Client: Which surface of the target does this nanobody cover?

Consultant: The target is a methyltransferase domain-containing protein from Microvirga. The nanobody covers an acidic helix near the N-terminus, a stretch rich in arginine, and neighboring aromatic and nonpolar side chains. All structures and outcomes here are computed, not measured.

Client: Here are the sequences, numbered sequentially along each chain, without an antibody scheme.

Target: MLCFYDLSDEERCRRTASALMAGRTLLERWQALEAEGQNRWARRAQRAADWFIDANITRVLDLGCGTMTLERSLPTFIRYLPSDVVRRDDRTIVCDLNCDLPPKVEADGVACLGLLEYLLDPQQVLTELAGRHRVCVLSYNTTNTLPNLTIRRSHAWFNDFSQFDLERLFERAGWSVDRAERFGPTQMLWLLRTLPH

Starting nanobody: QVQLQESGGGSVQAGGSLKLSCAASGRTSSISYMGWFRQAPGQDREFVATIFKDGSAYYADSVKGRFTISRDNAKNTGYLQMNSLKPEDTAVYYCAAARRPGGDEVDFYDYWGQGTQVTVSS

A model of the two together, with the target as the first chain:
Amino acid sequence: MLCFYDLSDEERCRRTASALMAGRTLLERWQALEAEGQNRWARRAQRAADWFIDANITRVLDLGCGTMTLERSLPTFIRYLPSDVVRRDDRTIVCDLNCDLPPKVEADGVACLGLLEYLLDPQQVLTELAGRHRVCVLSYNTTNTLPNLTIRRSHAWFNDFSQFDLERLFERAGWSVDRAERFGPTQMLWLLRTLPH
Amino acid sequence: QVQLQESGGGSVQAGGSLKLSCAASGRTSSISYMGWFRQAPGQDREFVATIFKDGSAYYADSVKGRFTISRDNAKNTGYLQMNSLKPEDTAVYYCAAARRPGGDEVDFYDYWGQGTQVTVSS
């Protein structure tokens, strides 16, 4: 089975644009994950795990879990709840975040790692998450470092936020920024908290 | 699928300059990032720099301000201009290419060149 990145840049852009115009998830991006990518994002997953540990999180919902790299970085005392648009194993809470609300599960933390770029309405999703979870660890490839729209579409990304605009989106969605750091060549990583009531 | 060939290595005295080239052939349309790593004897491969199709570049702190990465997409060739060279820059320099963003860890790179030696004498 060919994976999405076996396609040319032009074909990837065309499929992304088509899915965006149709208002739906680009499912073929996710149906054939690359087997050799199991250690990809391990450093990002470790940083996220460290932040969940520091925040005394005991249960983590992993939205868009993929090959579950985050689970491999979490200590066993943190309960891991995987969710993805594709059933990855028998634990996977199957959820298409462009069609449905996020899973309604008990978890004090939620991870959005390599997720937001693929959402039609990231503010809606983050707003729903703020009502159920108190800590979010989130990554995003901002336009500050990757501004070219053709290139962004070639990666199946539906949206185009600067750091500034995205941080204001977090605030509108009910999240305050606790930490923000550059991660690798193109990403930012955030630790977000809801305010106690 | 993609072959990478480095050139431009050699010996230079401290304070000097070298320019490395990396020619890509094969299915080059799949390349999103081109990067450089280096390996000194007895050390792991160390990230040096990476450059994206639109010219956006990212550098290791140890080379920032001294090295410049560039690419010519029409020629499928990447370049590393190395200025103000120091003896600690002595290493085998490897060109690498990746299909997807992420870019400063070895595990993200799908294709590798054979390496070219850079020697900086004091």

What does S29D+F108V do?

Consultant: The binder's Ser29, in CDR1, grazes target Asp9, while Phe108, in CDR3, rests against target Arg40 and Trp41. This mutant is expected to be a stronger binder and becomes the baseline. Asp29 stays peripheral. Val108 keeps the Trp41 contact, and binder Glu105 and Asp107 settle against Trp41 and Arg40, respectively. The smaller side chain may let CDR3 sit closer, though this pair alone cannot assign credit.

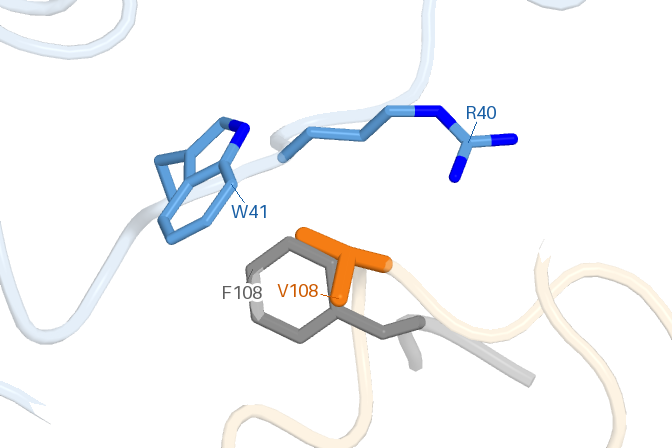
F108V beside target Arg40 and Trp41, with the old side chain gray, the new one orange and target residues blue. Throughout, dashed lines are the polar contacts of just the one model drawn; the discussion ignores those that don't recur across predictions.

Client: What about R100G?

Consultant: Arg100, in CDR3, lies against target Tyr5, close to the target's Arg29 and Arg40. A stronger binder is expected, so the mutation is carried forward. Gly100 only brushes Tyr5 and His155. The benefit probably comes from removing charge repulsion, bulk, or both.

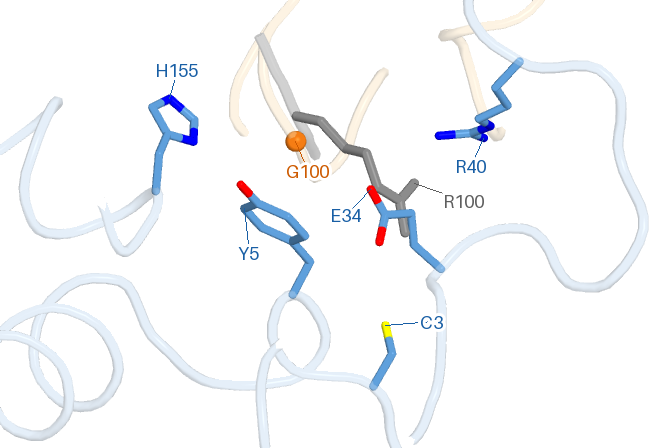
R100G with target Tyr5, Arg40 and His155.

Client: And Y58N, in CDR2?

Consultant: Tyr58 covers Gly184 and Pro185 in a target loop. The mutant is expected to be a weaker binder, so tyrosine stays. Asn58 reaches only Pro185. Aromatic rings stack well on proline, and a small amide is probably a poor substitute.

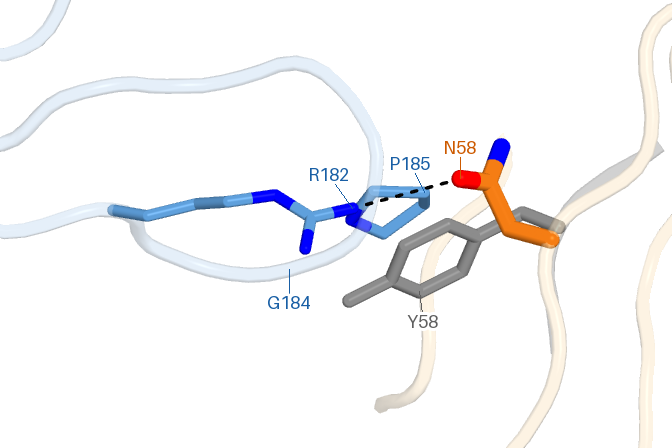
Y58N with target Gly184 and Pro185.

Client: What happens with the reversal, V108F?

Consultant: Val108 sits against target Trp41. With phenylalanine restored, the design is expected to be a much weaker binder, and valine is kept. The complex cannot be placed reliably, so there are no new contacts to interpret. The ring may not fit the present CDR3, although the starting design accommodates it.

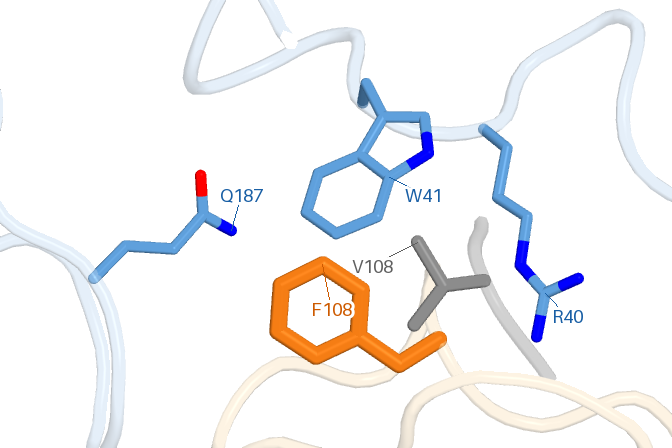
V108F with target Arg40, Trp41 and Gln187.

Client: How does D107E fare?

Consultant: Binder Asp107 leans on target Arg40, hydrogen-bonds to it through its own backbone, and also bonds to the backbone of Trp41 and Ala42. Expect a weaker binder, leaving the baseline unchanged. Glu107 trades that network for contact with target Asn39. Since the charge is the same, the extra carbon likely spoils the hydrogen-bond geometry.

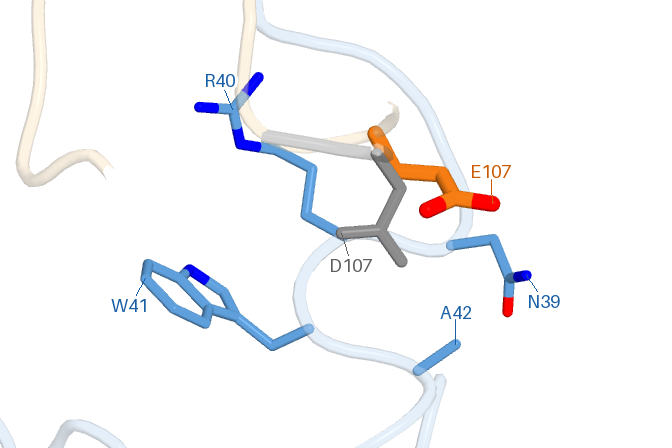
D107E with target Asn39, Arg40, Trp41 and Ala42.

Client: What does R99N change?

Consultant: Binder Arg99 contacts target Tyr5 and forms a salt bridge with Asp6, but sits near the like-charged Arg40. Predicted binding is about the same, and the baseline keeps arginine. Asn99 still touches Tyr5 and hydrogen-bonds to its backbone. That bond and reduced repulsion may offset the lost salt bridge.

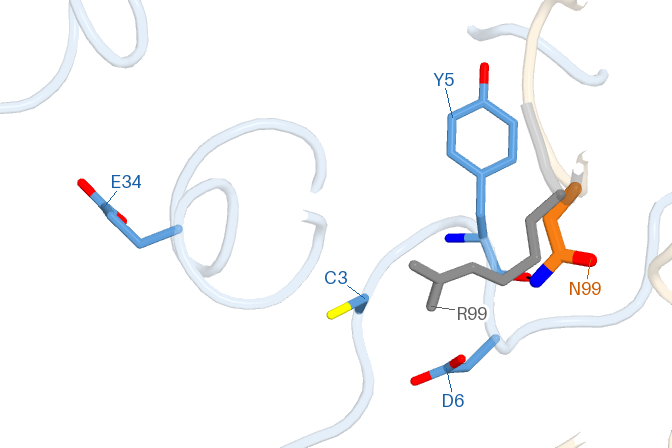
R99N with target Tyr5 and Asp6.

Client: And D107R?

Consultant: This replaces the aspartate that grips the target from Arg40 through Ala42. The mutant is expected to be a far weaker binder and is set aside. Arg107 merely skims Asn39 and Arg40, with the hydrogen bonds gone. Bringing positive charge to an arginine-rich stretch plausibly adds to the cost.

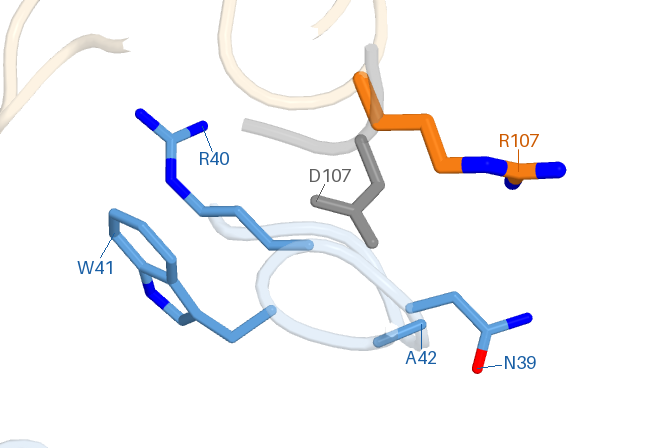
D107R with target Asn39, Arg40, Trp41 and Ala42.

Client: What about R27N+G100Y?

Consultant: Arg27, in CDR1, hydrogen-bonds to the backbone of target Asp6, and Gly100 lightly touches target Tyr5 and His155. The pair is expected to make a weaker binder, so neither is kept. Asn27 loses the hydrogen bond, while Tyr100 presses against Tyr5, Arg40 and Trp41. Either the lost bond or crowding at position 100 could be responsible. Added contact does not guarantee a better fit.

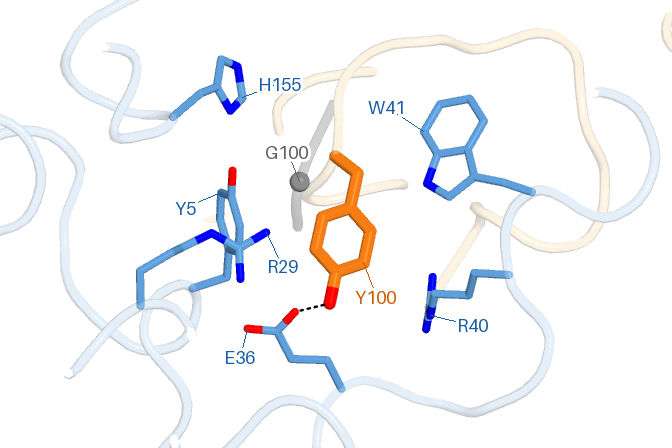
G100Y with target Tyr5, Arg40 and Trp41.

Client: How does Y58L compare with the baseline?

Consultant: It removes the ring lying over target Gly184 and Pro185. The prediction is a weaker binder, and Tyr58 remains. Leu58 touches Pro185 alone, and binder Asp107 loses its backbone hydrogen bond to target Arg40. Being nonpolar seems insufficient here, perhaps because leucine lacks a flat face.

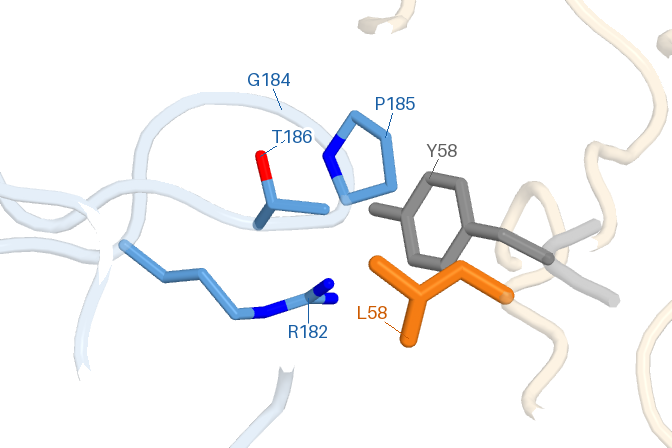
Y58L with target Gly184, Pro185 and Thr186.

Client: What does D107F do?

Consultant: Asp107 supplies the hydrogen bonds to the backbone of target Trp41 and Ala42. This mutant is expected to be a much weaker binder and is dropped. Phe107 rests on target Asn39 instead, and binder Glu105 loses its hold on Trp41 and Ala42. Glu105 gains a salt bridge with target Arg43, as it does with glutamate or arginine at 107, but that apparently cannot replace aspartate's network.

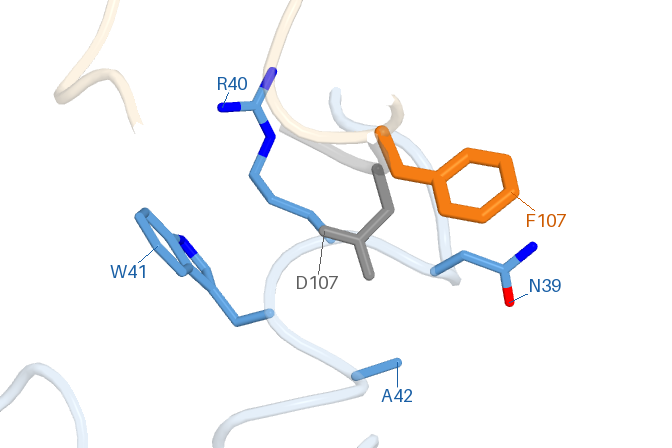
D107F with target Asn39, Arg40, Trp41 and Ala42.

Client: And S30D+Y58F?

Consultant: Binder Ser30 has only a glancing contact with target Tyr5, while Tyr58 lies on Gly184 and Pro185. The expectation is an about equally strong binder, so the baseline stands. Asp30 comes near the like-charged target Asp6, and Phe58 covers Pro185 and Thr186. This suggests that the ring matters more than its hydroxyl, although the two mutations could be masking each other.

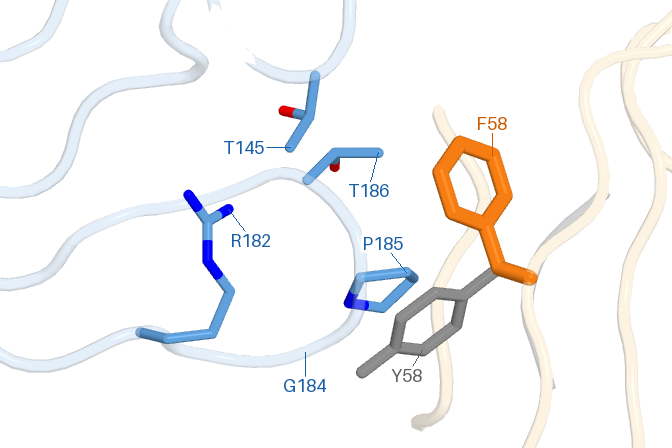
Y58F with target Gly184, Pro185 and Thr186.

Client: What happens with G100I+P101A?

Consultant: Gly100 makes little contact, but its CDR3 neighbor Pro101 nestles against target His155 and Trp157. A far weaker binder is expected, and both mutations are discarded. Ile100 meets target Tyr5, Glu36 and Arg40, Ala101 retains only Trp157, and Asp107 loses its backbone bond to Arg40. Bulk at 100, loss of the proline ring, or both may disturb the loop.

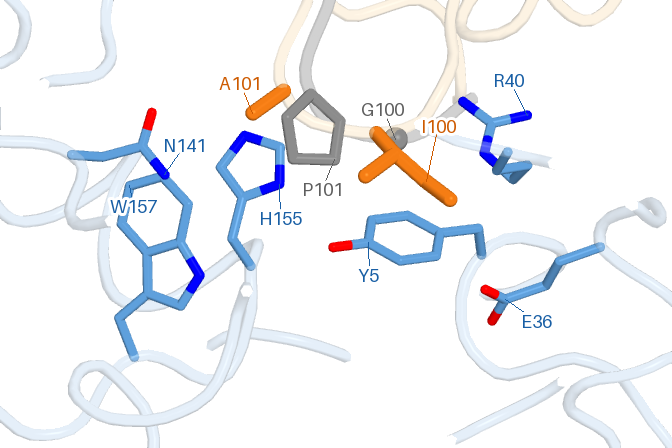
G100I+P101A with target Tyr5, Arg40, His155 and Trp157.

Client: What about D54Y+Y58H?

Consultant: Both are in CDR2, where Asp54 grazes target Asn148 and Ile151, and Tyr58 covers Gly184 and Pro185. The mutant is expected to be a much weaker binder and is not kept. Tyr54 leans on Ile151, and His58 contacts only Pro185. The smaller, more polar histidine ring may stack less well, but the contacts do not explain so large a drop or show which mutation causes it.

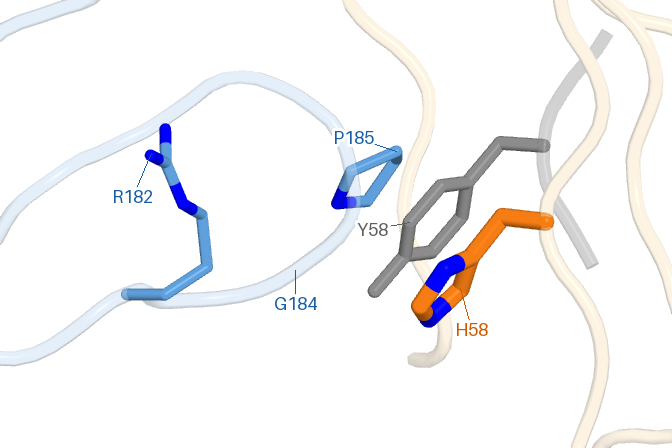
Y58H with target Gly184 and Pro185.

Client: How does R99T+P101Y turn out?

Consultant: Arg99 engages target Tyr5 and Asp6, and Pro101 engages His155 and Trp157. Together these mutations are expected to give a far weaker binder, so the baseline holds. Thr99 finds no consistent partner, and Tyr101 scarcely reaches target Tyr5 and Trp41. The nanobody shifts, and its Glu105 loses hydrogen bonds to the backbone of Ala42 and Arg43. Tyrosine may be too large here, though threonine could share the blame.

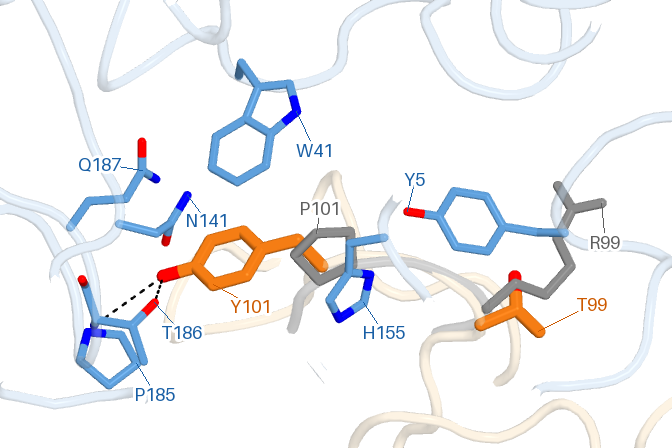
R99T+P101Y with target Tyr5, Trp41 and His155.

Client: And Y58I?

Consultant: The starting point is again tyrosine against target Gly184 and Pro185. With isoleucine, a weaker binder is expected, and tyrosine stays. Ile58 keeps only Pro185, and Asp107 loses its backbone bond to Arg40. Binder Ser32 and Tyr33 gain hydrogen bonds to target Arg12 and His155, respectively, but these apparently do not make up the difference. As with leucine, a branched chain seems to suit this spot less than a broad ring.

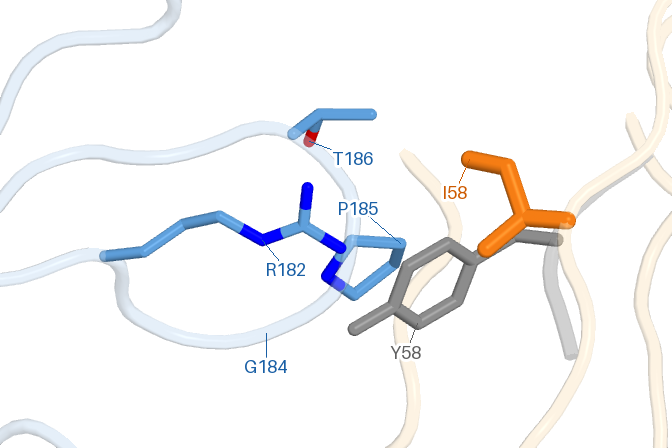
Y58I with target Gly184, Pro185 and Thr186.

Client: What does F52I+P101Q do?

Consultant: Phe52, in CDR2, touches target Ile151, and Pro101 lies against His155 and Trp157. This mutant is expected to be a stronger binder and becomes the baseline. Ile52 keeps the Ile151 contact. Gln101 fits against target Trp41 and Trp157 and hydrogen-bonds to Asn141, while binder Asp54 gains a hydrogen bond to target Asn148. Glutamine may suit an aromatic site with a polar partner within reach, and isoleucine may let CDR2 settle closer, but their contributions cannot be separated.

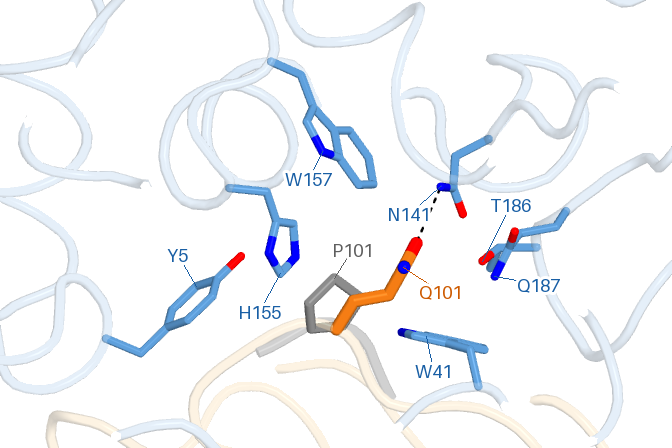
P101Q with target Trp41, Asn141 and Trp157.

Client: Which design comes out best overall?

Consultant: The one carrying S29D+F52I+R100G+P101Q+F108V. It is expected to be a much stronger binder than the starting nanobody, and its interface is predicted with confidence.

Final nanobody: QVQLQESGGGSVQAGGSLKLSCAASGRTDSISYMGWFRQAPGQDREFVATIIKDGSAYYADSVKGRFTISRDNAKNTGYLQMNSLKPEDTAVYYCAAARGQGGDEVDVYDYWGQGTQVTVSS

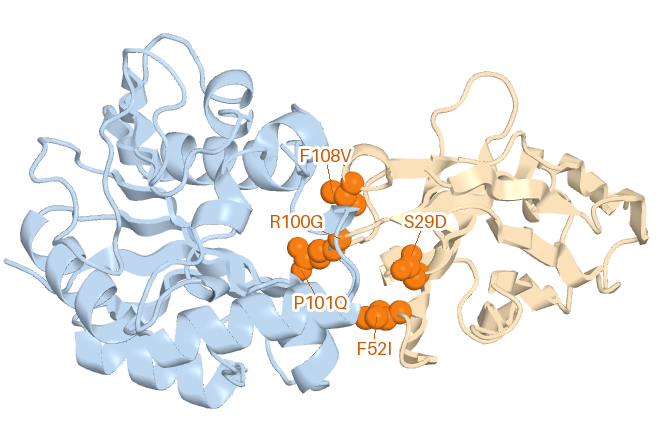
The whole final complex, with the target pale blue, the binder pale orange and side chains that differ from the start as orange spheres.

Client: So what does this target want from a binder?

Consultant: The predictions favor a CDR3 fitted closely to the target from Arg40 through Arg43. The clearest preferences are aspartate at binder position 107, bonding to the target backbone, and compact valine at 108, against Trp41. Binder Asp104, Glu105 and Asp110 complement this basic stretch, though no mutant tests them. Glycine is favored at 100, and glutamine at 101 in company with isoleucine at 52.

In CDR2, the predictions favor a six-membered aromatic ring at 58, over target Pro185. Binder Arg27, Lys53 and Arg99 meet the acidic helix at Asp6 and Asp9, with asparagine serving about as well at 99.

They argue against longer or bulkier replacements for Asp107, phenylalanine at 108, arginine at 100, and small polar or branched side chains at 58. Other large residues at 100 and tyrosine at 101 also look unfavorable, though that evidence comes only from paired mutations.